The target is ribosomal silencing factor RsfS, or possibly one domain of it, from an unclassified Candidatus Omnitrophota bacterium.

Target sequence: MKLIIESRHRALRAARAAREKQAEDVMLMDVRAHSGVTDFFLLATASSTRQIAAIAEWVEHELRQCGGRVLHIEGLTEPKPAKRRTISLASRALAWPGGDGLSWVLMDCGDLVVHVFNPPAREFYQLEHLWADAPRIPVE

Starting minibinder sequence: QLEGITVEEAAEVIYEMYRNPAFRFYREQAMKFYARVFRGMSREELLRRFREALEERGAEDIEEIVERFREAVEEVRNQ

Here is the predicted structure of the unmutated complex.
């Protein structure tokens, strides 16, 4: 019980950090009964690669203040090239007017996974639907 | 927005998740989710279209990805 309360508090602090950096569509999901690999997923949308980095940096800062830490970060650099031969949602995302195709960062914090996307990537992956039955935790 | 998604579009999402290690947390859940979305389609038609979409994309590891998707389809339909 104590460990779950600490994990929930860290997850909420990360979610508020994302909102403080003006992330949109911030969603915190309790996936303990669904995922098997983590306790909470935090999803957020940012308008640019620069804002994604700012959000990630601030989330890491806030987690460190409450006893958490980021174990691994992926996606802050250019995604590996993929061969794209068909018209698809991914092709539309690569043409996004903001100059970046699919841009995102994943922050593996152990009991929390944070995923910040630009708008085309958020729309393409639609990860929140994968756990539609998972409880949402309000972010104030 | 998930209403009206085609098998081909779902295959592209799944393949992009498979190619990228950062999405390892989502792969199996995504396969189960899309298996549910297409529950009204016969298994044969669904798997045929899914495989063809990966082939058209020039995807790697098609047999592995299709087999994992087949497993997700069977799991969803046996619930």
């Amino acid at each position: 019980m104590k460990l779950i309360i600490e994990s929930r508090h860290r997850a909420l602090r990360a979610a508020r950090a994302a909102r403080e950096k003006q992330a949109e569509d911030v969603m915190l999901m309790d996936v303990r009964a669904h995922s098997g690999v983590t306790d909470f997923f935090l999803l957020a949308t940012a308008s640019s690669t620069r804002q994604i980095a700012a959000i990630a940096e601030w989330v890491e800062h806030e987690l460190r203040q409450c006893g958490g830490r980021v174990l691994h970060i992926e996606g802050l650099t250019e995604p590996k090239p993929a061969k794209r031969r068909t018209i698809s949602l991914a092709s539309r995302a690569l043409a996004w007017p903001g100059g970046d195709g699919l841009s995102w960062v994943l922050m593996d914090c152990g009991d929390l996974v944070v995923h910040v996307f630009n708008p085309p990537a958020r729309e393409f992956y639609q990860l929140e639907h994968l756990w539609a039955d998972a409880p949402r935790i309000p972010v104030e | 927005q998930l209403e009206g998604i085609t098998v081909e579009e779902a295959a592209e999402v799944i393949y992009e998740m498979y190619r990228n290690p950062a999405f390892r947390f989502y792969r199996e859940q995504a396969m189960k989710f899309y298996a549910r979305v297409f529950r009204g389609m016969s298994r044969e038609e669904l798997l045929r279209r899914f495989r063809e979409a990966l082939e058209e994309r020039g995807a790697e590891d098609i047999e592995e990805i299709v087999e994992r998707f087949r497993e997700a389809v069977e799991e969803v339909r046996n619930q």

Every structure and outcome here is a computed prediction, and none is a laboratory measurement.

Q: Is Glu16Gln/Phe23Leu predicted to strengthen the binder's hold on the target?

A: No, predicted binding stays roughly where it was, so the starting design remains the current lead. On the binder's first helix, Glu16 rests against the target's Phe124, whereas Gln16 only grazes Tyr125. In the following loop, Phe23 meets the target's Trp104, His115 and Tyr125, and the smaller leucine keeps only Tyr125. The lost contacts carry no clear cost here.

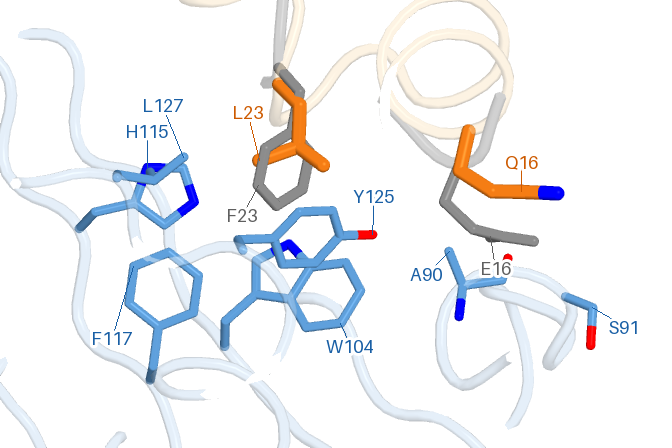
Phe23Leu and Glu16Gln near the target's Trp104, His115 and Tyr125, with old side chains gray, new ones orange and target residues blue. Dashes in these pictures mark polar contacts in a single prediction; the text goes by what most predictions agree on, which may be fewer bonds.

Q: Should I prioritize Val13Ile/Tyr26Leu/Gln29Pro when choosing binders to make?

A: No, predicted binding falls, and the variant has no reliable placement. In the current lead, Val13 on helix 1 touches the target's Phe124. The loop residue Tyr26 sits among the target's Phe41, His115, Leu127 and Trp131 and hydrogen-bonds to His115, while Gln29 on helix 2 bonds to the target's Leu130 backbone. Leucine lacks the ring and hydroxyl, and proline loses the side-chain amide and can distort a helix. Either could explain the drop.

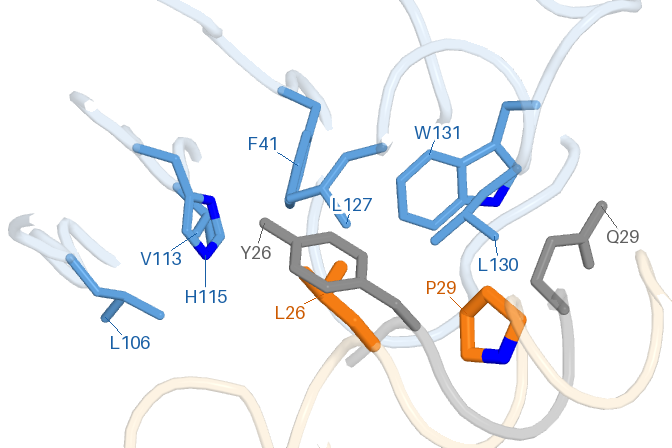
Tyr26Leu and Gln29Pro beside the target's Phe41, His115, Leu130 and Trp131.

Q: Does Glu16Asp/Tyr26Phe/Arg57Leu make a better or a worse binder?

A: A worse one, by prediction, with no dependable bound structure. Aspartate shortens the side chain lying against the target's Phe124, and phenylalanine removes the hydroxyl that bonds to its His115. Leucine strips the charge from helix 3's Arg57, which just brushes the target's Thr86. Their effects cannot be separated.

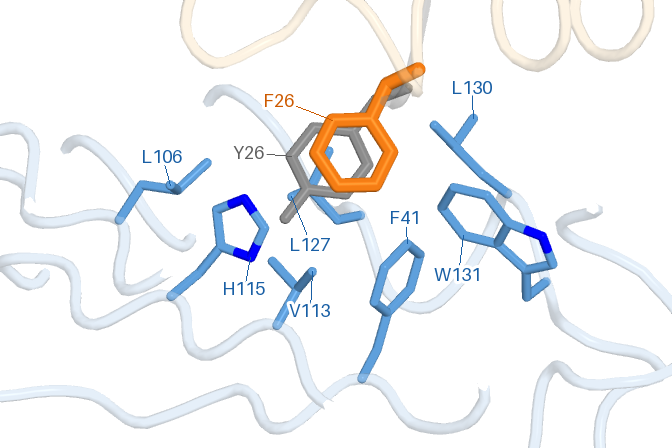
Tyr26Phe among the target's Phe41, His115, Leu127 and Trp131.

Q: Would Glu16Pro/Phe23Arg/Glu56Lys be expected to tighten binding?

A: No, binding is expected to weaken, and the docking becomes uncertain. Proline may disrupt helix 1 where it meets the target's Phe124. Arginine puts a charge where Phe23 lies against the rings of the target's Trp104, His115 and Tyr125. Glu56, on helix 3, has no lasting target contact, so the first two swaps are likelier causes.

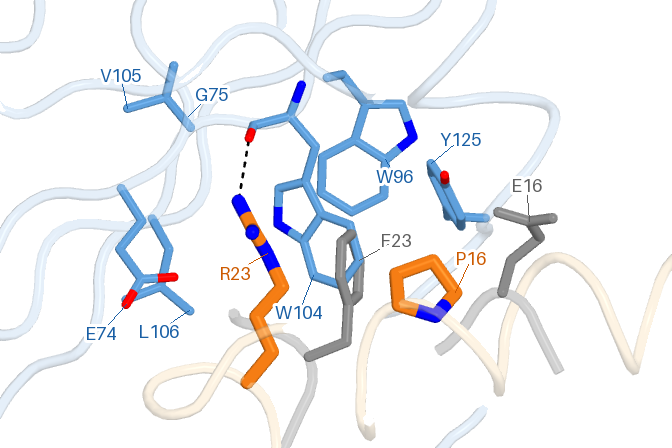
Phe23Arg and Glu16Pro with the target's Trp104, Leu106 and Tyr125.

Q: Does Ala22Lys/Gln29Leu/Glu56His deserve priority?

A: No, computed binding drops, and no convincing complex emerges. The binder's loop residue Ala22 nestles against the target's Glu74, Trp104 and Leu106, with a backbone hydrogen bond to Glu74, and lysine may be too long for that space. Leucine at 29 cannot reproduce glutamine's side-chain bond to the target's Leu130 backbone. Position 56 has no steady contact to lose.

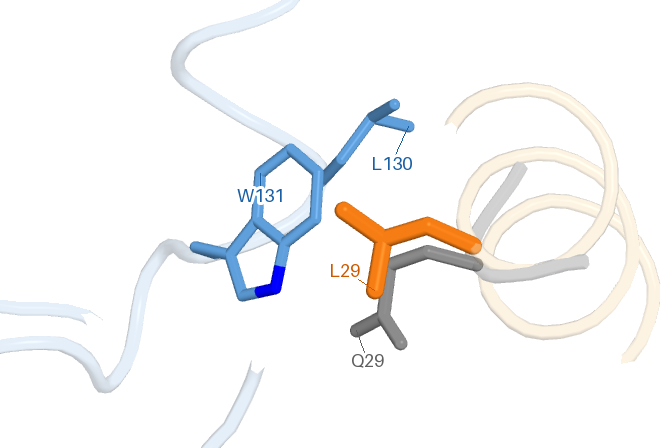
Gln29Leu beside the target's Leu130 and Trp131, with the variant laid onto the earlier design's pose.

Q: How does Tyr26Phe/Phe33Ser compare with the current lead?

A: It is predicted to be comparable, and the current lead stays. Phe26 loses the hydrogen bond to the target's His115 but keeps its place among Phe41, His115, Leu127 and Trp131. On helix 2, Ser33 trades packing against the target's His129 and Leu130 for a hydrogen bond to the Leu130 backbone. That bond may offset the losses. Either way, Tyr26Phe does not always harm the prediction, so its companion swaps may explain the earlier decline.

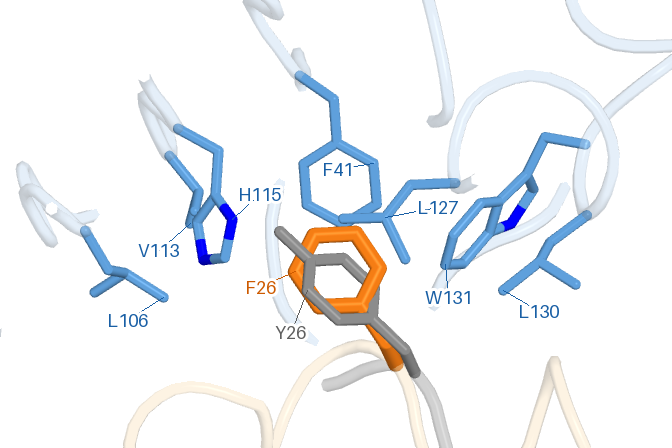
Tyr26Phe with the target's Phe41, His115, Leu127 and Trp131.

Q: Does Arg19Met/Ala22Leu strengthen the modelled interaction?

A: No, it weakens, and the binder's position is unresolved. Arg19, on helix 1, only skims the target's Ala82, while Ala22 fits against its Glu74, Trp104 and Leu106. A charged and a hydrophobic replacement at 22 have now both accompanied declines, suggesting that size is the problem.

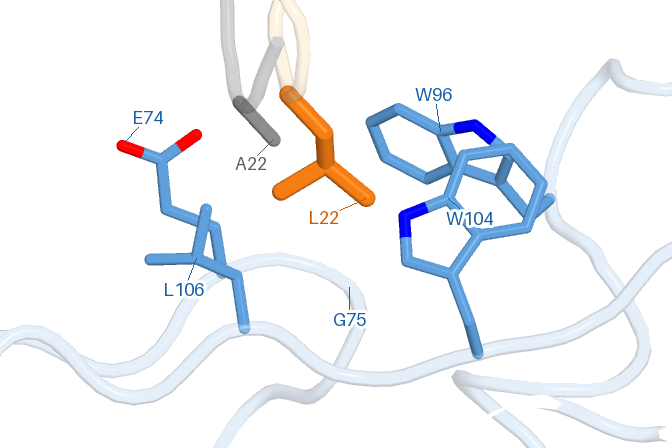
Ala22Leu near the target's Glu74, Trp104 and Leu106.

Q: Should Ala22Lys/Phe23Glu move up my list?

A: No, predicted binding falls, with no trustworthy arrangement of the two chains. Lysine again enlarges position 22, and glutamate replaces the ring lying against the target's Trp104, His115 and Tyr125. Crowding and the cost of burying charge are both plausible.

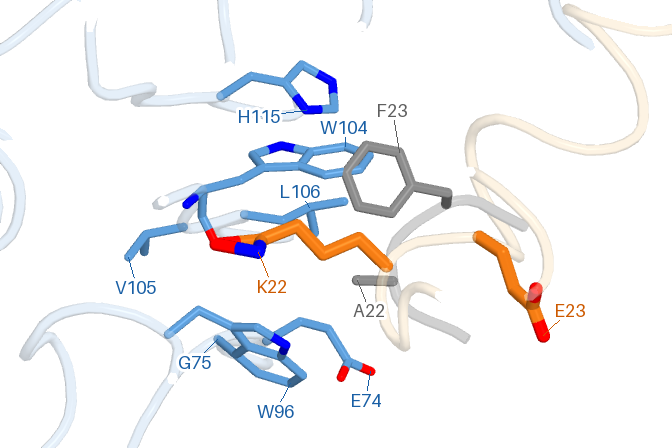
Ala22Lys and Phe23Glu near the target's Glu74, Trp104, Leu106 and His115.

Q: Could you assess whether Asn20Arg/Phe33Tyr/Glu56Asn makes the binder better or worse?

A: Better, in the prediction, and this variant becomes the current lead. In the binder's loop, Arg20 lies against the target's Trp104, as asparagine did. Tyr33 keeps phenylalanine's contacts with the target's His129 and Leu130, and Asn56 still has no stable partner. Arginine can interact favorably with a tryptophan ring, but the unchanged partners do not explain the gain.

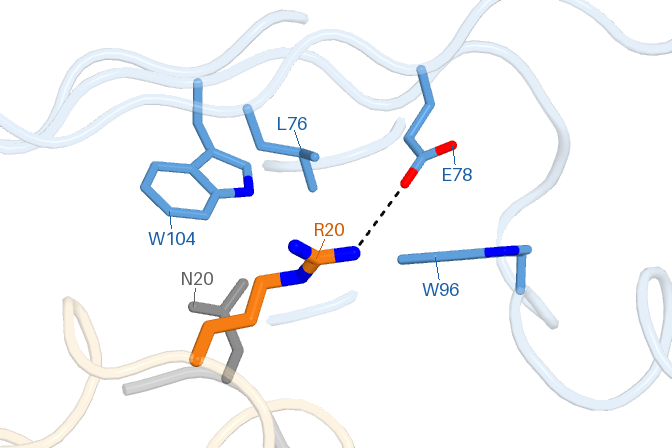
Asn20Arg near the target's Trp96 and Trp104.

Q: Is Val13Leu/Phe25Gly/Tyr26Asp expected to give a firmer grip?

A: No, expected binding is far weaker, and the variant cannot be placed with confidence. In the current lead's loop, Phe25 covers the target's Val37, Phe41, Leu106, Asp108 and Val113, and Tyr26 lies against Phe41, Leu106, His115, Leu127 and Trp131. Removing both rings and adding a charge probably ruins the fit to this largely hydrophobic surface. Any effect of Leu13, replacing the valine beside the target's Phe124, is obscured.

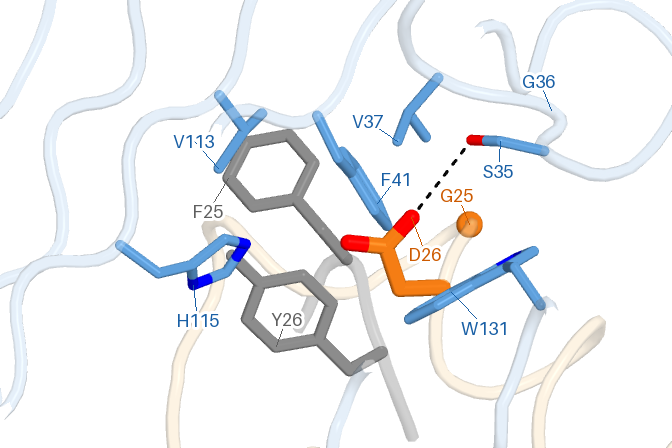
Tyr26Asp and Phe25Gly beside the target's Val37, Phe41, Val113, His115 and Trp131.

Q: Is Glu12Phe/Arg24Asn worth prioritizing?

A: No, modelled binding declines, and the complex is poorly defined. Glu12, on helix 1, makes only glancing contact with the target's Phe124, and phenylalanine adds hydrophobic bulk there. The loop residue Arg24 forms a salt bridge with the target's Asp108, which neutral asparagine cannot make. That loss is a plausible cause.

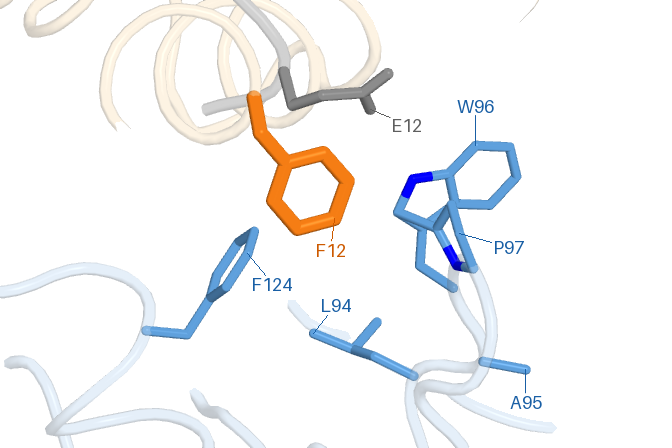
Glu12Phe near the target's Leu94, Trp96 and Phe124.

Q: Does Leu2Arg/Tyr26His yield a better or a worse binder?

A: A far better one by prediction, and it becomes the current lead. Near the binder's N-terminus, Leu2 simply rests on the target's Gln126 and His129. Arg2 gives up His129 but hydrogen-bonds to Gln126 and to the backbone of Glu123 and Phe124. His26 keeps most of tyrosine's packing, apart from the target's Leu106, and bonds to Trp131 as well as His115.

Elsewhere, the binder's Met17 gains contact with the target's Leu130, and Phe23 with the target's Phe117. Both swaps seem to satisfy polar groups on the target, though neither can be credited alone.

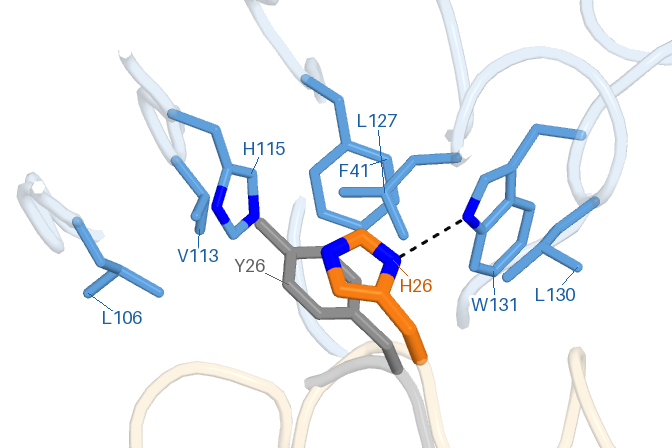
Tyr26His among the target's Phe41, His115, Leu127 and Trp131.

Q: Does Glu8Lys/Glu9Ala/Tyr33Phe improve predicted binding?

A: No, predicted binding is much weaker, and no credible pose remains. Glu8 and Glu9, on helix 1, have no persistent target contacts, and Phe33 restores a residue that already packed against the target's His129 and Leu130 in the starting design. The contacts do not explain so large a fall, though the altered charge on helix 1 may contribute.

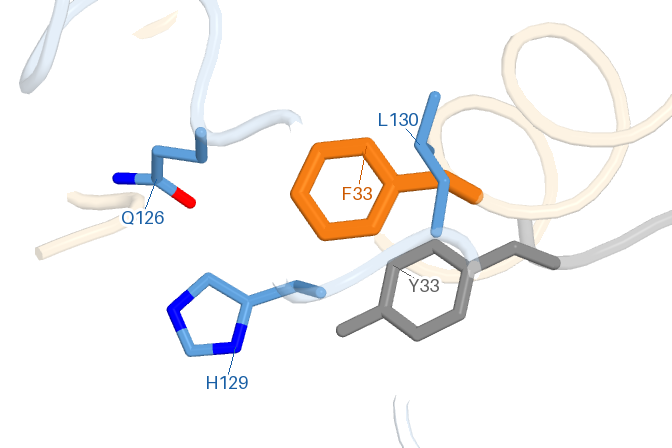
Tyr33Phe beside the target's Gln126, His129 and Leu130.

Q: Should I favor Glu8Leu/Glu12Arg?

A: No, computed binding falls sharply. Leu8 finds a new contact with the target's Leu94, and Arg12 reaches Trp96 while keeping Phe124. However, the binder shifts: Arg2 loses its bond to the target's Glu123 backbone, Met17 leaves Leu130 and Phe23 leaves Phe117. The added contacts appear to come at the expense of a better overall fit.

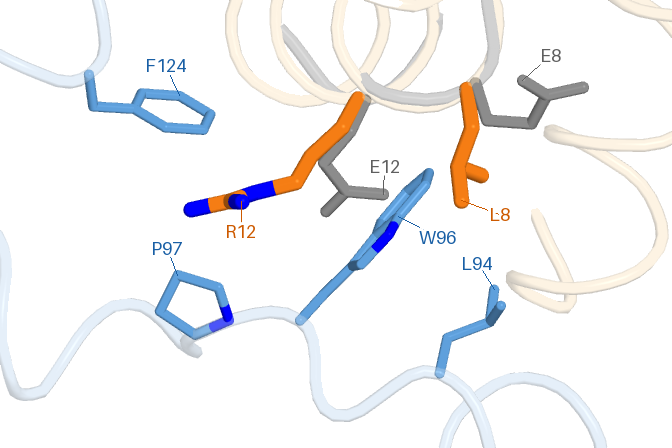
Glu12Arg and Glu8Leu near the target's Leu94, Trp96 and Phe124, with the old binder laid onto the new pose.

Q: What is your assessment of Arg2Leu/Phe23Gln/Arg24Tyr?

A: It is predicted to be a far worse binder, with no secure docking. Leucine cannot make Arg2's hydrogen bonds to the target's Glu123, Phe124 and Gln126. Glutamine removes the ring that meets the target's Trp104, His115, Phe117 and Tyr125, and tyrosine cannot keep Arg24's salt bridges with Glu74 and Asp108. All could contribute.

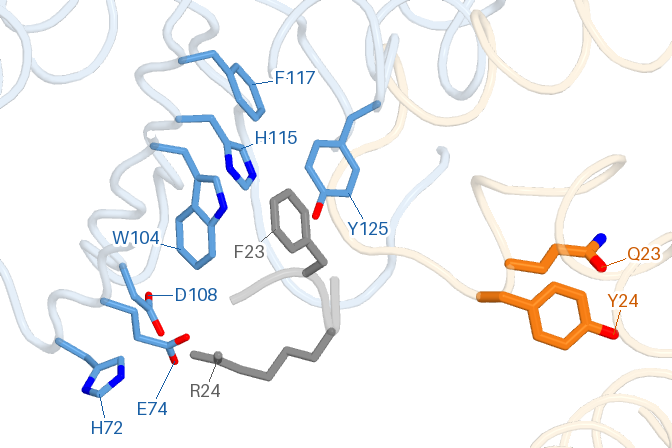
Phe23Gln and Arg24Tyr near the target's Glu74, Trp104, Asp108 and Tyr125, with the variant laid onto the earlier design's pose.

Q: Is Met31His/Ile62Ala predicted to strengthen binding?

A: Yes, predicted binding strengthens, and this variant becomes the current lead. Neither position 31 on helix 2 nor position 62 on helix 4 touches the target steadily, before or after. The binder even loses Met17's contact with the target's Leu130 and Arg24's salt bridge with Glu74. The contacts leave the gain unexplained, although a change within the binder's fold is possible.

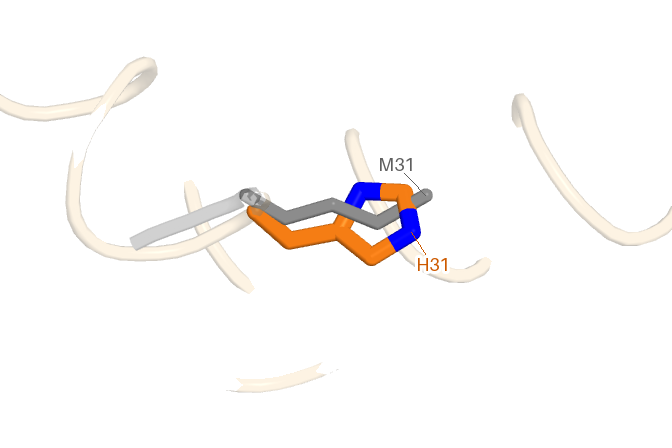
Met31His, with no target residue close enough to be drawn.

Q: Should I put Tyr33Phe/Tyr34Ser ahead of the current lead?

A: No, expected binding drops steeply. Phe33 keeps the target's Leu130 but loses His129, and Ser34 gives up tyrosine's faint contact with Leu130. The binder shifts, breaking Arg2's bond to the target's Phe124 backbone and Glu16's contact with Tyr125. These helix 2 residues may help set the binding angle. Both returns to Phe33 accompany large losses, but other swaps come with each.

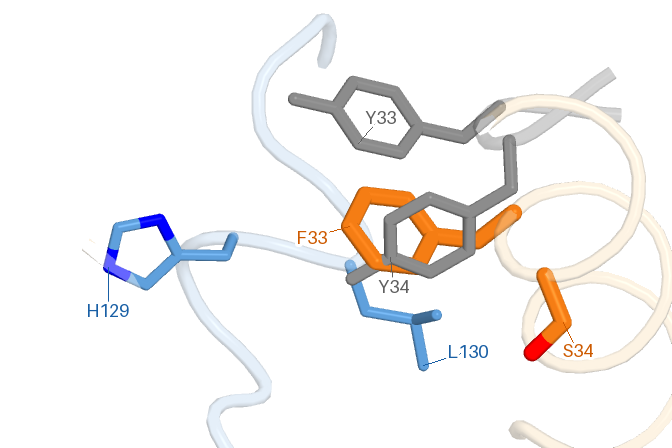
Tyr33Phe and Tyr34Ser beside the target's His129 and Leu130.

Q: Would Glu12Ala/Phe23Leu leave the binder better or worse?

A: Far worse, according to the prediction. Ala12 still touches the target's Phe124, and Leu23 keeps Trp104 and Tyr125 but loses Phe117. Leu23 was tolerated alongside Gln16 in the starting design, where Phe23 had no such contact with Phe117. The ring may matter more in the present fit, or removing Glu12 may be responsible.

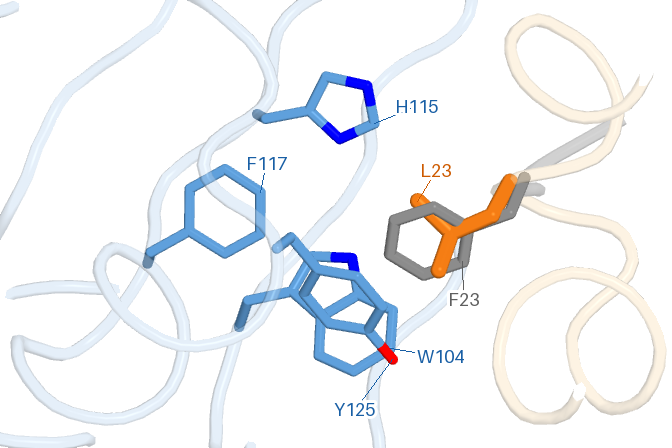
Phe23Leu among the target's Trp104, His115, Phe117 and Tyr125.

The best design overall carries Asn20Arg/Phe33Tyr/Glu56Asn, Leu2Arg/Tyr26His and Met31His/Ile62Ala. It is predicted to bind far better than the starting design, with a confidently modelled interface.

Final sequence: QREGITVEEAAEVIYEMYRRPAFRFHREQAHKYYARVFRGMSREELLRRFREALENRGAEDAEEIVERFREAVEEVRNQ

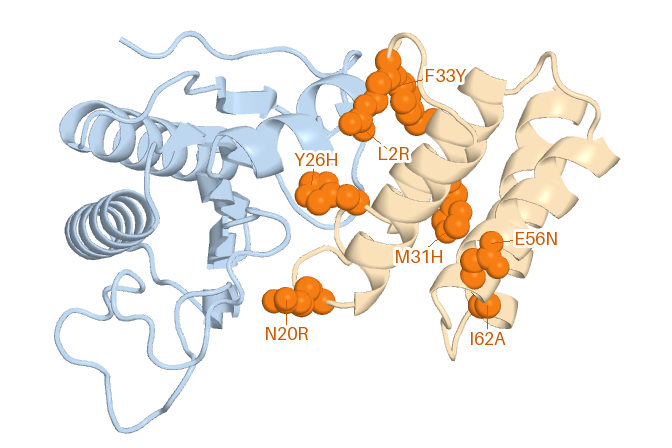
The whole final complex, with the target pale blue, the binder pale orange and side chains that differ from the start as orange spheres.

Since no swap is tested alone, this target's preferences are inferences. The predictions favor a binder centered on the loop from 20 to 26. Arg20 lies on the target's Trp104, a small Ala22 fits against Glu74, Trp104 and Leu106, and a positive Arg24 pairs with Asp108. Rings suit the other main loop sites: Phe23 against the target's Trp104, Phe117 and Tyr125, Phe25 over Val37, Phe41 and Val113, and His26, which packs while hydrogen-bonding to His115 and Trp131.

Around that loop, the predictions favor hydrogen-bond donors that reach the target's backbone, with Arg2 at Glu123 and Phe124 and Gln29 at Leu130. Helix 1 rests on the target's Phe124 and Tyr125 through Glu12, Val13, Glu16 and Met17, while helix 2 meets Leu130 through Ala30 and Tyr33. The predictions argue against bulk at 22, charge at 23, losing the arginine at 24 or the rings at 25 and 26, and proline in the contacting helices. They also favor keeping the glutamates at 8 and 12, since every variant that replaces either fares worse, even when it gains contacts.